# Designing a minibinder against a VRR-NUC domain-containing protein

Our target is a VRR-NUC domain-containing protein from a viral metagenome.

Target sequence: MIVKLKISEADWQQTVIELAKLSGWSVAHFRSVRVQRKDGSVYYQTPVQADGSGFVDLILAKEGHSVVFAELKVGRNKPSPEQKAWLELLASCPNSQVFLWYPEDFEDVKWILLGGQNNETGGINHGR

Starting minibinder: EEVEINASLHVIEVDKDKGVLILRFTISDEDGEEEKEVTIPIPYRSSSFSAVLSLFFFILLLLQ

Backbone model:
């Protein structure tokens, strides 16, 4: 018998948020909300206006650290074209770090959020 | 035959003084749900999230 573990995107987001907050980061999570119309039909909406289509799941901030933008995916899911465009744009901005994280990247997430085991000589950029 | 099990991971505590994480794994299938707390080292560099979950699953099997 072969056992395969399946982790939902929502659970993966929660894991990363928990680690970040416990590691001293402030976290803003931009999630879709379920909206039910009067006729019973359902749609999903991310309440981010203007150029909000494809914006990242998380902004992570901690005093003295570069701001972190993270997109979270599970399984074989890939960023949409809009998400990829945002990731590339943000990566071009100075003093920011941009990541696409899967559950398989947990050790890299740990490394980024916990400061590379207190390495202060310029740090090693892990993940991505 | 391959069996899929739903899993989630909660981060309970980060203890930088002791250099450990306290994690709670939850696994579930049609028969039920089990959870287990594990403590892992922060300096330990494993190759993937799967390595952490495999350790949890191995421990779970030993408890059965």
């Amino acid at each position: 018998m072969i056992v395969k573990l399946k982790i939902s995107e929502a659970d993966w987001q929660q894991t990363v948020i928990e680690l970040a907050k416990l590691s001293g980061w402030s976290v803003a999570h931009f999630r879709s909300v379920r909206v039910q119309r009067k006729d019973g039909s359902v749609y999903y909406q991310t309440p981010v206006q203007a150029d909000g289509s494809g914006f990242v799941d998380l902004i992570l901030a901690k005093e003295g650290h570069s701001v972190v933008f993270a997109e979270l995916k599970v399984g074989r899911n890939k960023p949409s074209p809009e998400q990829k465009a945002w990731l590339e744009l943000l990566a071009s901005c100075p003093n920011s770090q941009v990541f696409l994280w899967y559950p398989e990247d947990f050790e890299d997430v740990k490394w980024i959020l916990l400061g590379g085991q207190n390495n202060e000589t310029g740090g090693i950029n892990h993940g991505r | 035959e391959e069996v899929e099990i739903n899993a989630s991971l909660h981060v309970i505590e980060v203890d930088k003084d002791k250099g450990v994480l306290i994690l709670r794994f939850t696994i579930s299938d049609e028969d039920g749900e089990e959870e287990k707390e594990v403590t892992i080292p922060i300096p330990y560099r494993s190759s993937s999230f799967s390595a952490v979950l495999s350790l949890f699953f191995f421990i779970l099997l030993l408890l059965q």

Every structure and binding outcome we discuss is a computed prediction, not a measurement.

## 1. p.Ile5Trp, p.Ser47Asn

With p.Ile5Trp and p.Ser47Asn in place, the target is predicted to be engaged far worse than by the template, meaning our best design so far, here the starting one. Ile5, in the binder's first strand, packs against target Val3 and Leu5 and makes backbone hydrogen bonds with target Lys4 and Lys6. The binder's loop residue Ser47 has no lasting contact. The mutant cannot be placed reliably, perhaps because tryptophan crowds the paired strands.

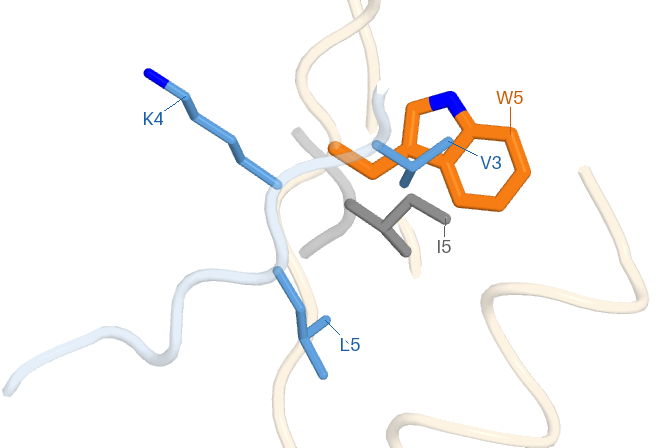
Here is p.Ile5Trp, with the old side chain gray, the new one orange, and target Val3, Lys4 and Leu5 blue. Dashes in these pictures mark polar contacts in a single prediction; the text goes by what most predictions agree on, which may be fewer bonds.

## 2. p.Ile5Asn, p.Ala7Met, p.Tyr44Phe, p.Ser46Leu

Carrying p.Ile5Asn, p.Ala7Met, p.Tyr44Phe and p.Ser46Leu, the modelled complex appears far less stable than the template's, and its geometry is uncertain. In the template, binder Ile5 and Ala7 both lean on target Leu5, while the two loop positions make no steady contact. A polar asparagine or a long methionine could upset that hydrophobic fit, but we cannot separate the substitutions.

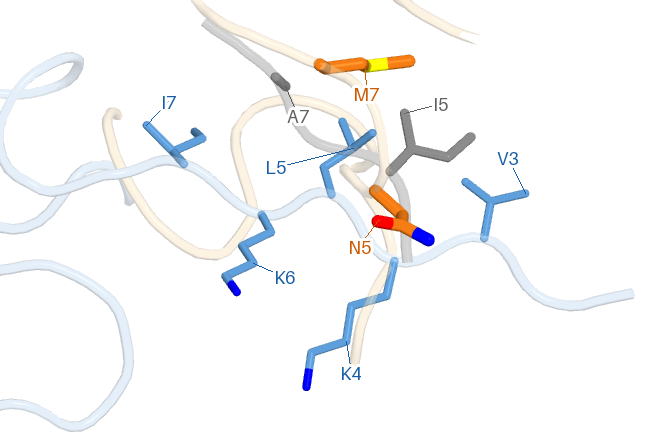
We see p.Ile5Asn and p.Ala7Met overlaid on the template's pose, along target Val3 to Ile7.

## 3. p.Ile5Val, p.Ala7Gly, p.Leu9Ala, p.Ala51Ser

Following p.Ile5Val, p.Ala7Gly, p.Leu9Ala and p.Ala51Ser, the binder is expected to bind more tightly. Binder Val5 keeps isoleucine's contacts. Gly7 gives up packing with target Leu5, and Ala9 with target Thr15 and Phe106, yet both keep their backbone hydrogen bonds. Position 51, in the binder's helix, stays off the interface. Smaller side chains may let the strand settle more comfortably, though none can take the credit alone. This mutant becomes our template.

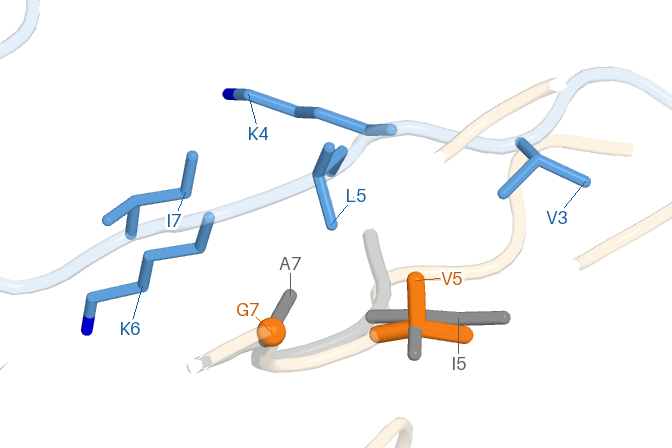
The substitutions p.Ile5Val and p.Ala7Gly appear beside target Val3 to Ile7.

## 4. p.Leu23Ala, p.Leu53Phe

Now p.Leu23Ala and p.Leu53Phe: predicted binding holds about steady. Position 23, in the binder's second strand, loses target Phe106, while Phe53 in the helix reaches target Leu5, Ile7, Pro103 and Glu104. Binder Leu55 picks up target Phe106, but Glu1 loses its bond to target Ile2, and Val5 its packing with target Leu5. Gains and losses may cancel, and we keep the template.

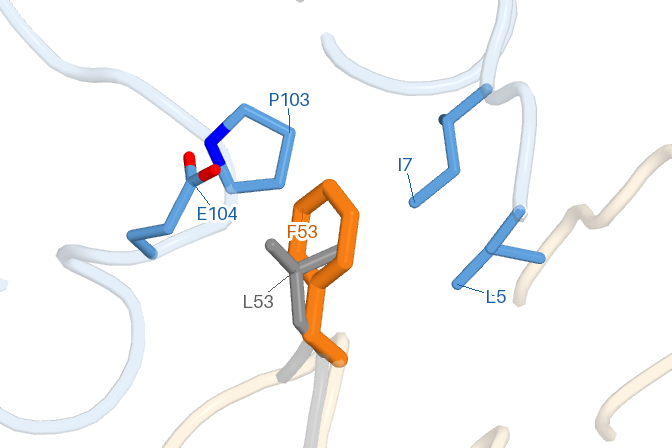
This is p.Leu53Phe among target Leu5, Ile7, Pro103 and Glu104.

## 5. p.Val3Phe, p.Ser8Arg

With p.Val3Phe and p.Ser8Arg in place, computed engagement of the target is far worse, and no dependable arrangement emerges. Binder Val3 normally touches target Met1 and pairs with the backbone of target Ile2 and Lys4, while Ser8 rests against target Asp11. You might expect arginine to suit that aspartate, but added bulk at either position may disturb the strand.

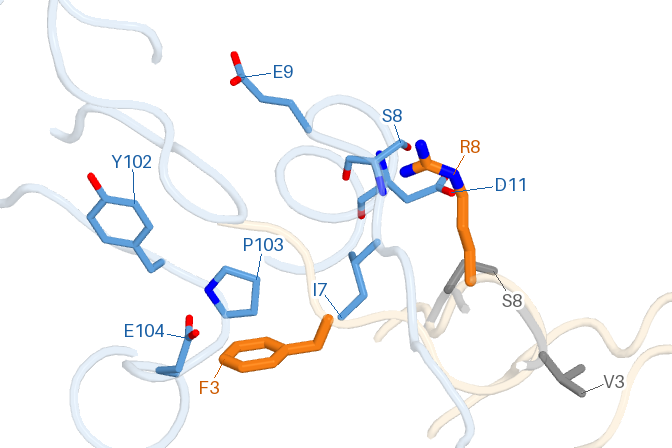
Overlaid on the template's pose, p.Val3Phe and p.Ser8Arg are shown with target residues including Ile7, Asp11 and Pro103.

## 6. p.Pro43Asn, p.Leu53Tyr

Carrying p.Pro43Asn and p.Leu53Tyr, the predicted complex appears about as stable as the template's. Neither binder position, one in a loop and one in the helix, holds a contact before or after. Binder Leu55 gains packing against target Phe106 without evident benefit, so the template stays.

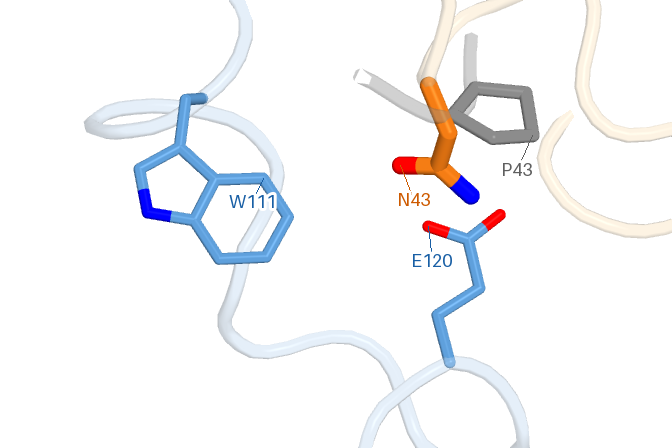
Here p.Pro43Asn is drawn with target Trp111 and Glu120.

## 7. p.His10Arg, p.Tyr44Glu

Following p.His10Arg and p.Tyr44Glu, we expect the mutant to bind about as tightly as the template. Binder His10 hydrogen-bonds to target Gln14 and Glu18; arginine trades those bonds for a salt bridge to Glu18 and still packs against it. Binder Tyr44 grazes target Glu107 and Trp111, and Glu44 only the latter. Binder Ser54 and Phe57 also meet target Glu104 and Ile2, respectively. It looks like an even exchange, and we carry nothing forward.

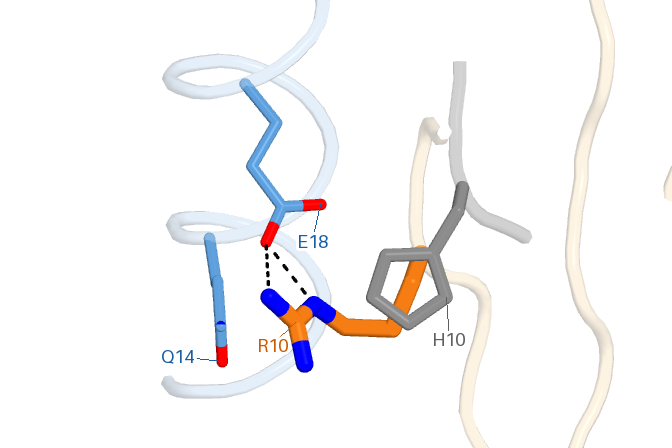
We see p.His10Arg next to target Gln14 and Glu18.

## 8. p.Val14Ala, p.Ser50Gly

Take p.Val14Ala and p.Ser50Gly: predicted binding deteriorates sharply, leaving no trustworthy structure. Val14, in the template's first strand, packs against Leu22 on a target helix, while Ser50 has no regular partner. Alanine may be too short to cover that leucine, or glycine may loosen the binder's own helix.

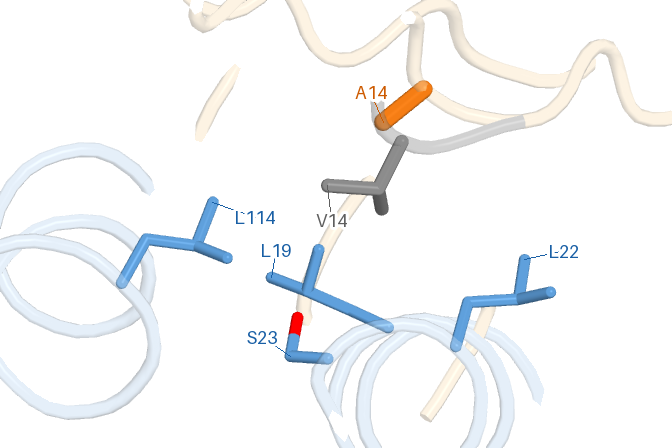
On the template's pose, p.Val14Ala is shown near target Leu19, Leu22, Ser23 and Leu114.

## 9. p.Glu1Met, p.Ala9Leu, p.Val11Gln, p.Ile12Gln

With p.Glu1Met, p.Ala9Leu, p.Val11Gln and p.Ile12Gln in place, the target is predicted to be engaged far worse, in no clear orientation. The template's Glu1 and Ala9 bond through their backbones to target Ile2 and Thr15, and its Ile12 just brushes target Leu22. Binder Val11 nestles among target Thr15, Glu18, Leu19 and Leu22. A polar glutamine in that largely hydrophobic spot is a plausible, unproven cause.

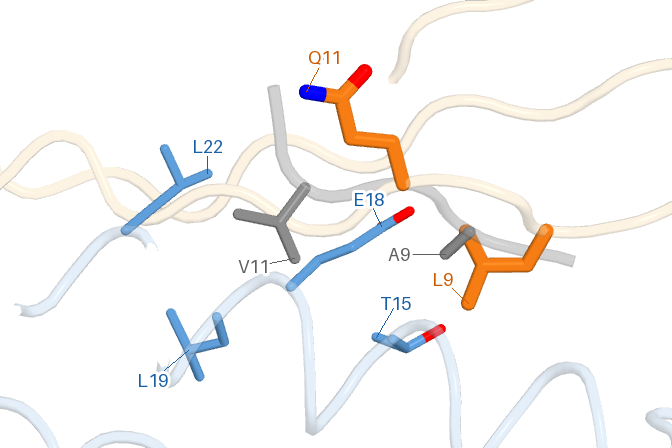
Here p.Val11Gln and p.Ala9Leu are superimposed on the template's pose beside target Thr15, Glu18, Leu19 and Leu22.

## 10. p.Ser8Ala, p.Ile12Asn, p.Ile42Trp, p.Tyr44His

Carrying p.Ser8Ala, p.Ile12Asn, p.Ile42Trp and p.Tyr44His, the computed complex appears much less stable and is too uncertain to inspect. In the template, Ser8 contacts target Asp11 and the loop residue Ile42 contacts target Leu114; the other two positions are peripheral. Tryptophan may be too large for isoleucine's place, although any of these substitutions could contribute.

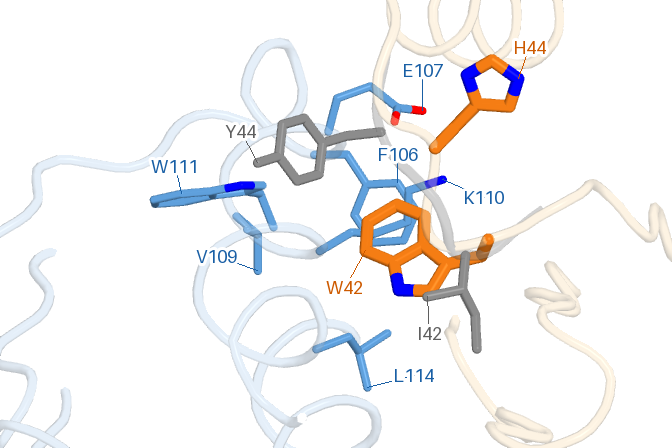
Laid onto the template's pose, p.Ile42Trp and p.Tyr44His appear near target Glu107, Lys110, Trp111 and Leu114.

## 11. p.Glu4Phe, p.Ile12Lys

Following p.Glu4Phe and p.Ile12Lys, the binder is expected to bind less tightly. Its Phe4 packs against target Lys4 and Lys6, which glutamate only skims, and position 12 still hardly reaches target Leu22. Meanwhile, binder Glu1 loses its bond to target Ile2, and Val5 its packing with target Leu5. The new packing may not repay those losses, or the removal of a negative charge near two lysines.

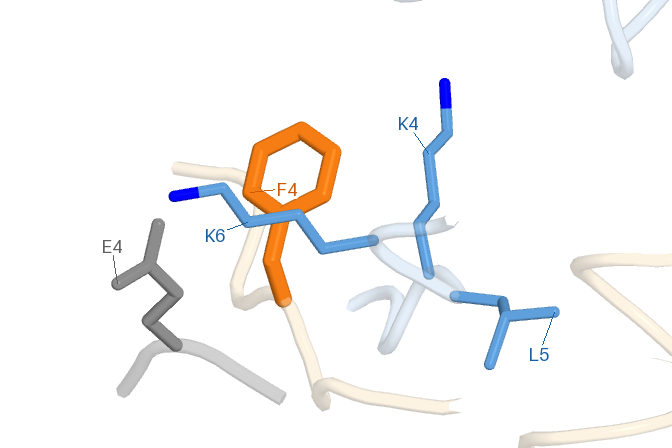
With the template laid onto the mutant's pose, we see p.Glu4Phe beside target Lys4, Leu5 and Lys6.

## 12. p.Glu2Ser, p.Tyr44Lys

Consider p.Glu2Ser and p.Tyr44Lys: modelled binding falls far below the template's, with no credible placement. Binder Glu2 ordinarily lies against target Lys4, so serine may forfeit both reach and charge attraction. Lysine at binder position 44, where tyrosine lightly touches target Glu107 and Trp111, could also be responsible.

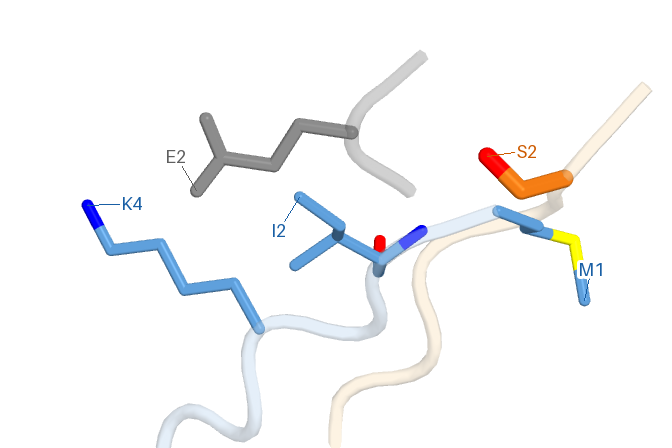
This overlay on the template's pose shows p.Glu2Ser with target Met1, Ile2 and Lys4.

## 13. p.Leu21Ser, p.Leu23Ile

With p.Leu21Ser and p.Leu23Ile in place, predicted engagement is far poorer, and the binder finds no convincing position. Both sites belong to its second strand, where Leu21 covers target Leu19, Phe106 and Lys110, and Leu23 also meets target Phe106. Serine probably leaves that greasy patch exposed, and isoleucine's different branching may add to the cost.

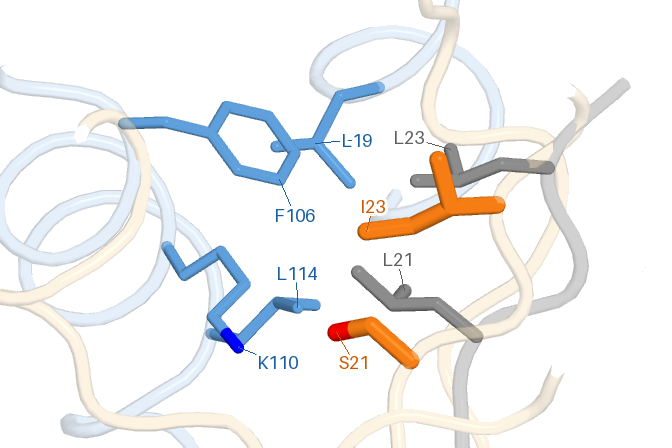
On the template's pose, p.Leu21Ser and p.Leu23Ile are drawn with target Leu19, Phe106, Lys110 and Leu114.

## 14. p.Ala9Leu, p.Ile12Arg

Carrying p.Ala9Leu and p.Ile12Arg, the modelled complex appears far less stable than the template's. Binder Leu9 keeps the backbone bond to target Thr15 and adds packing against it. Binder Arg12, like isoleucine, only grazes target Leu22. These contacts do not explain so large a drop.

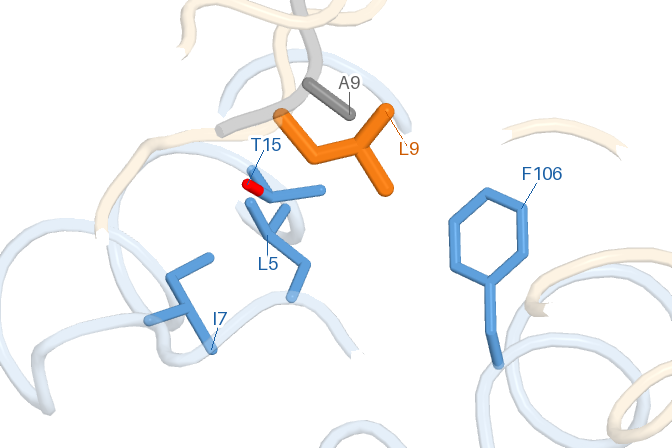
Here is p.Ala9Leu with target Leu5, Ile7, Thr15 and Phe106.

## 15. p.Ala9Leu, p.Leu53Arg

Following p.Ala9Leu and p.Leu53Arg, the mutant is predicted to bind less tightly. Binder Leu9 retains its backbone bond and adds packing with target Thr15 and Phe106, while position 53 has no steady contact either way. Every mutant restoring this leucine has lost ground. That suggests alanine fits better despite touching less, although other substitutions always come along.

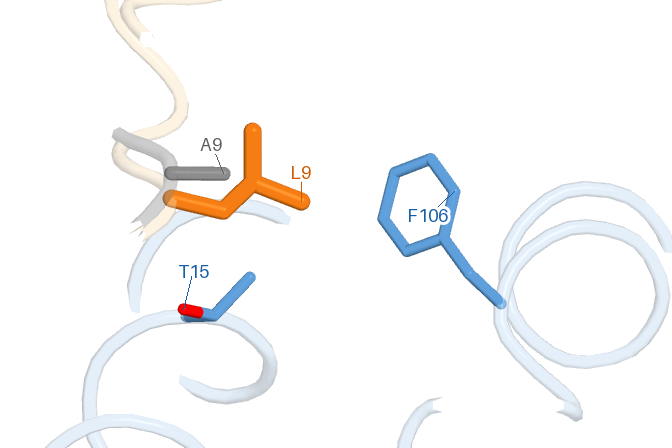
We see p.Ala9Leu beside target Thr15 and Phe106.

## 16. p.Val3Ile, p.Pro43Asn

Now p.Val3Ile and p.Pro43Asn: predicted binding improves over the template. Binder Ile3 preserves the strand pairing but shifts its packing from target Met1 to target Val3. Binder Asn43 brushes target Lys110, which gains hydrogen bonds from binder Ser47 and the Ile42 backbone, and binder Phe49 reaches target Leu5. Since p.Pro43Asn was part of a neutral mutant earlier, isoleucine may matter more, but neither is tested alone. Both enter the template.

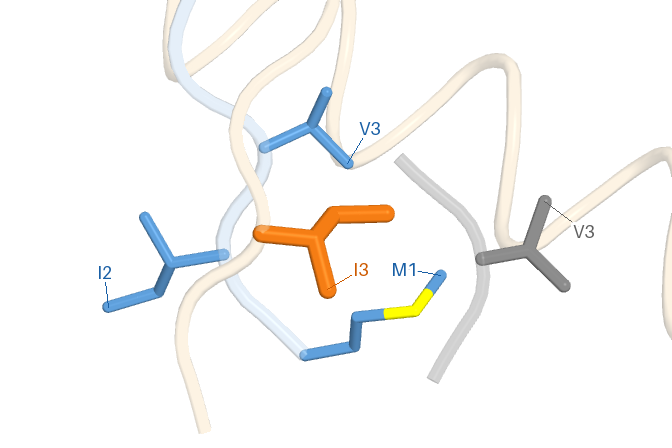
With the previous template laid onto the mutant's pose, p.Val3Ile appears beside target Met1, Ile2 and Val3.

## 17. p.Val11Met, p.Lys16Gln, p.Ile42Leu, p.Asn43Trp

With p.Val11Met, p.Lys16Gln, p.Ile42Leu and p.Asn43Trp in place, computed engagement is far worse, with no reliable structure. Replacing binder Lys16 should ease repulsion from target Lys62. However, methionine may overfill binder Val11's seat against target Glu18, Leu19 and Leu22, and the changes at 42 and 43 may disturb the loop's hold on target Lys110 and Leu114.

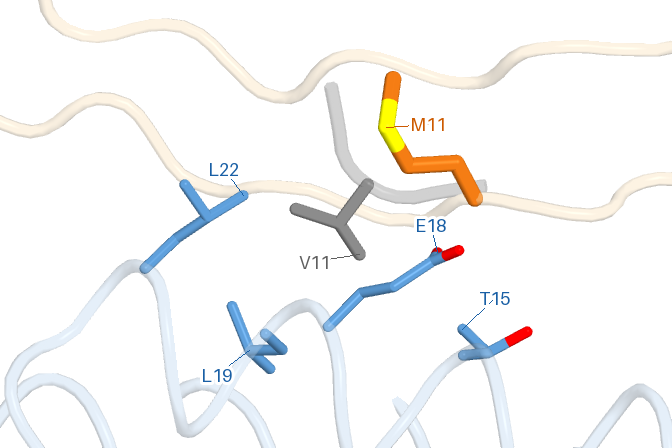
Superimposed on the template's pose, p.Val11Met is shown with target Thr15, Glu18, Leu19 and Leu22.

## 18. p.Ser47Pro, p.Val52Met

Carrying p.Ser47Pro and p.Val52Met, the predicted complex appears more stable than the template's. Neither new residue steadily touches the target, and the bonds from binder Ser47 and Ile42 to target Lys110 disappear. Instead, binder Ser46 bonds to target Glu107 and Lys110. Proline may stiffen the loop in a shape that presents this serine, though Met52 could act indirectly through the binder's helix. We adopt both.

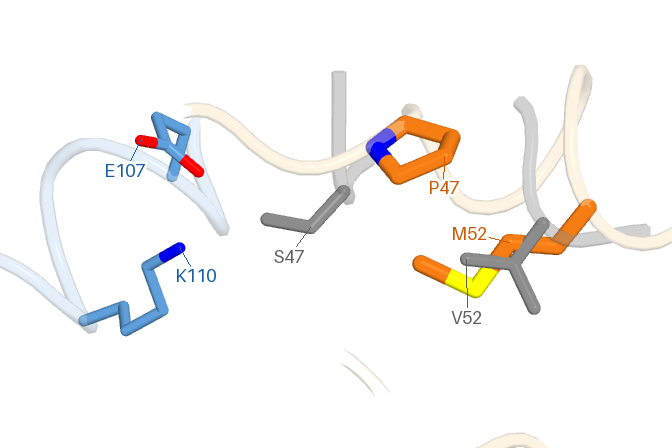
Here are p.Ser47Pro and p.Val52Met with target Glu107 and Lys110.

## 19. p.Leu21Tyr, p.Asn43Met

Take p.Leu21Tyr and p.Asn43Met: modelled binding deteriorates greatly. Binder Tyr21 keeps target Lys110 and adds target Phe106, while Met43 turns a glancing contact with target Trp111 into packing. Other contacts form too, but binder Glu2 loses its salt bridge to target Lys4, and binder Ile3 and Phe25 release target Val3 and Leu5. Accommodating the larger side chains may pull the binder away from the target's strand.

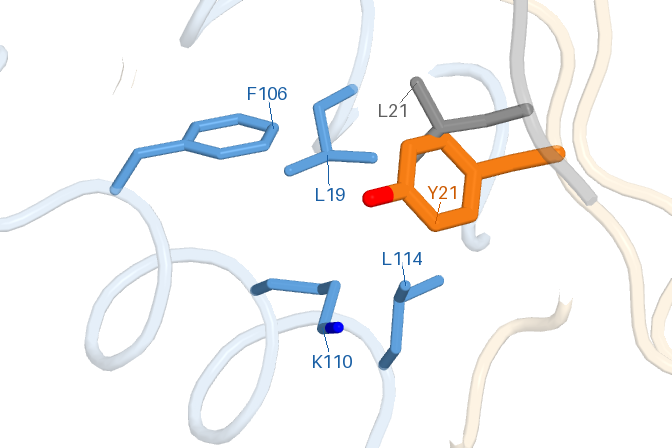
We see p.Leu21Tyr among target Leu19, Phe106, Lys110 and Leu114.

## What this target wants from a binder

Our best design is mutant 18, predicted to bind far better than the start and modelled with a confident interface. It carries p.Val3Ile, p.Ile5Val, p.Ala7Gly, p.Leu9Ala, p.Pro43Asn, p.Ser47Pro, p.Ala51Ser and p.Val52Met.

Final sequence: EEIEVNGSAHVIEVDKDKGVLILRFTISDEDGEEEKEVTIPINYRSPSFSSMLSLFFFILLLLQ

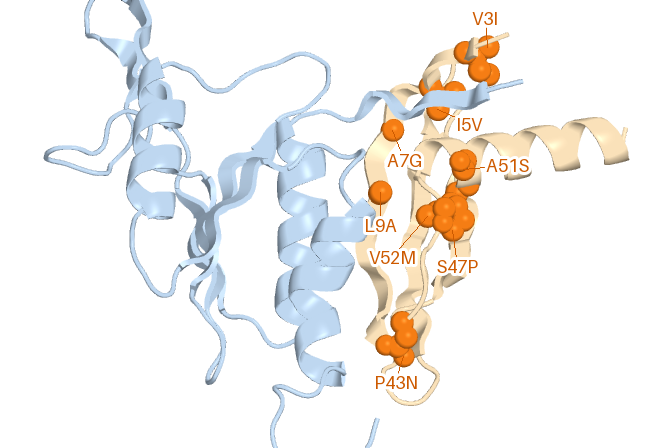
The whole final complex has the target in pale blue, the binder in pale orange, and side chains that differ from the start as orange spheres.

Because substitutions always come in groups, our lessons about single positions are inferences. The predictions favor a binder strand that pairs with the backbone of target Ile2, Lys4 and Lys6. Along it, they favor glutamate at 2 facing target Lys4, branched aliphatic residues at 3 and 5, and small residues at 7 and 9. At 10, either histidine or arginine can partner target Glu18.

Against the target's helices, they favor moderately sized hydrophobic side chains: binder Val11, Val14, Leu21, Leu23 and Ile42 together cover target Leu19, Leu22, Phe106, Lys110 and Leu114. The binder's loop offers hydrogen bonds to target Glu107 and Lys110, notably through Ser46. Its helix completes the interface, with Phe49 on target Trp12 and Phe106, and Leu53 and Phe57 along the target's strand.

The predictions argue against bulky aromatics at binder positions 3, 5, 21 and 42, polar residues at 5, 11 and 21, and trimming Val14. Above all, they favor a comfortable fit along the paired strands, since extra contacts alone often bring no predicted gain.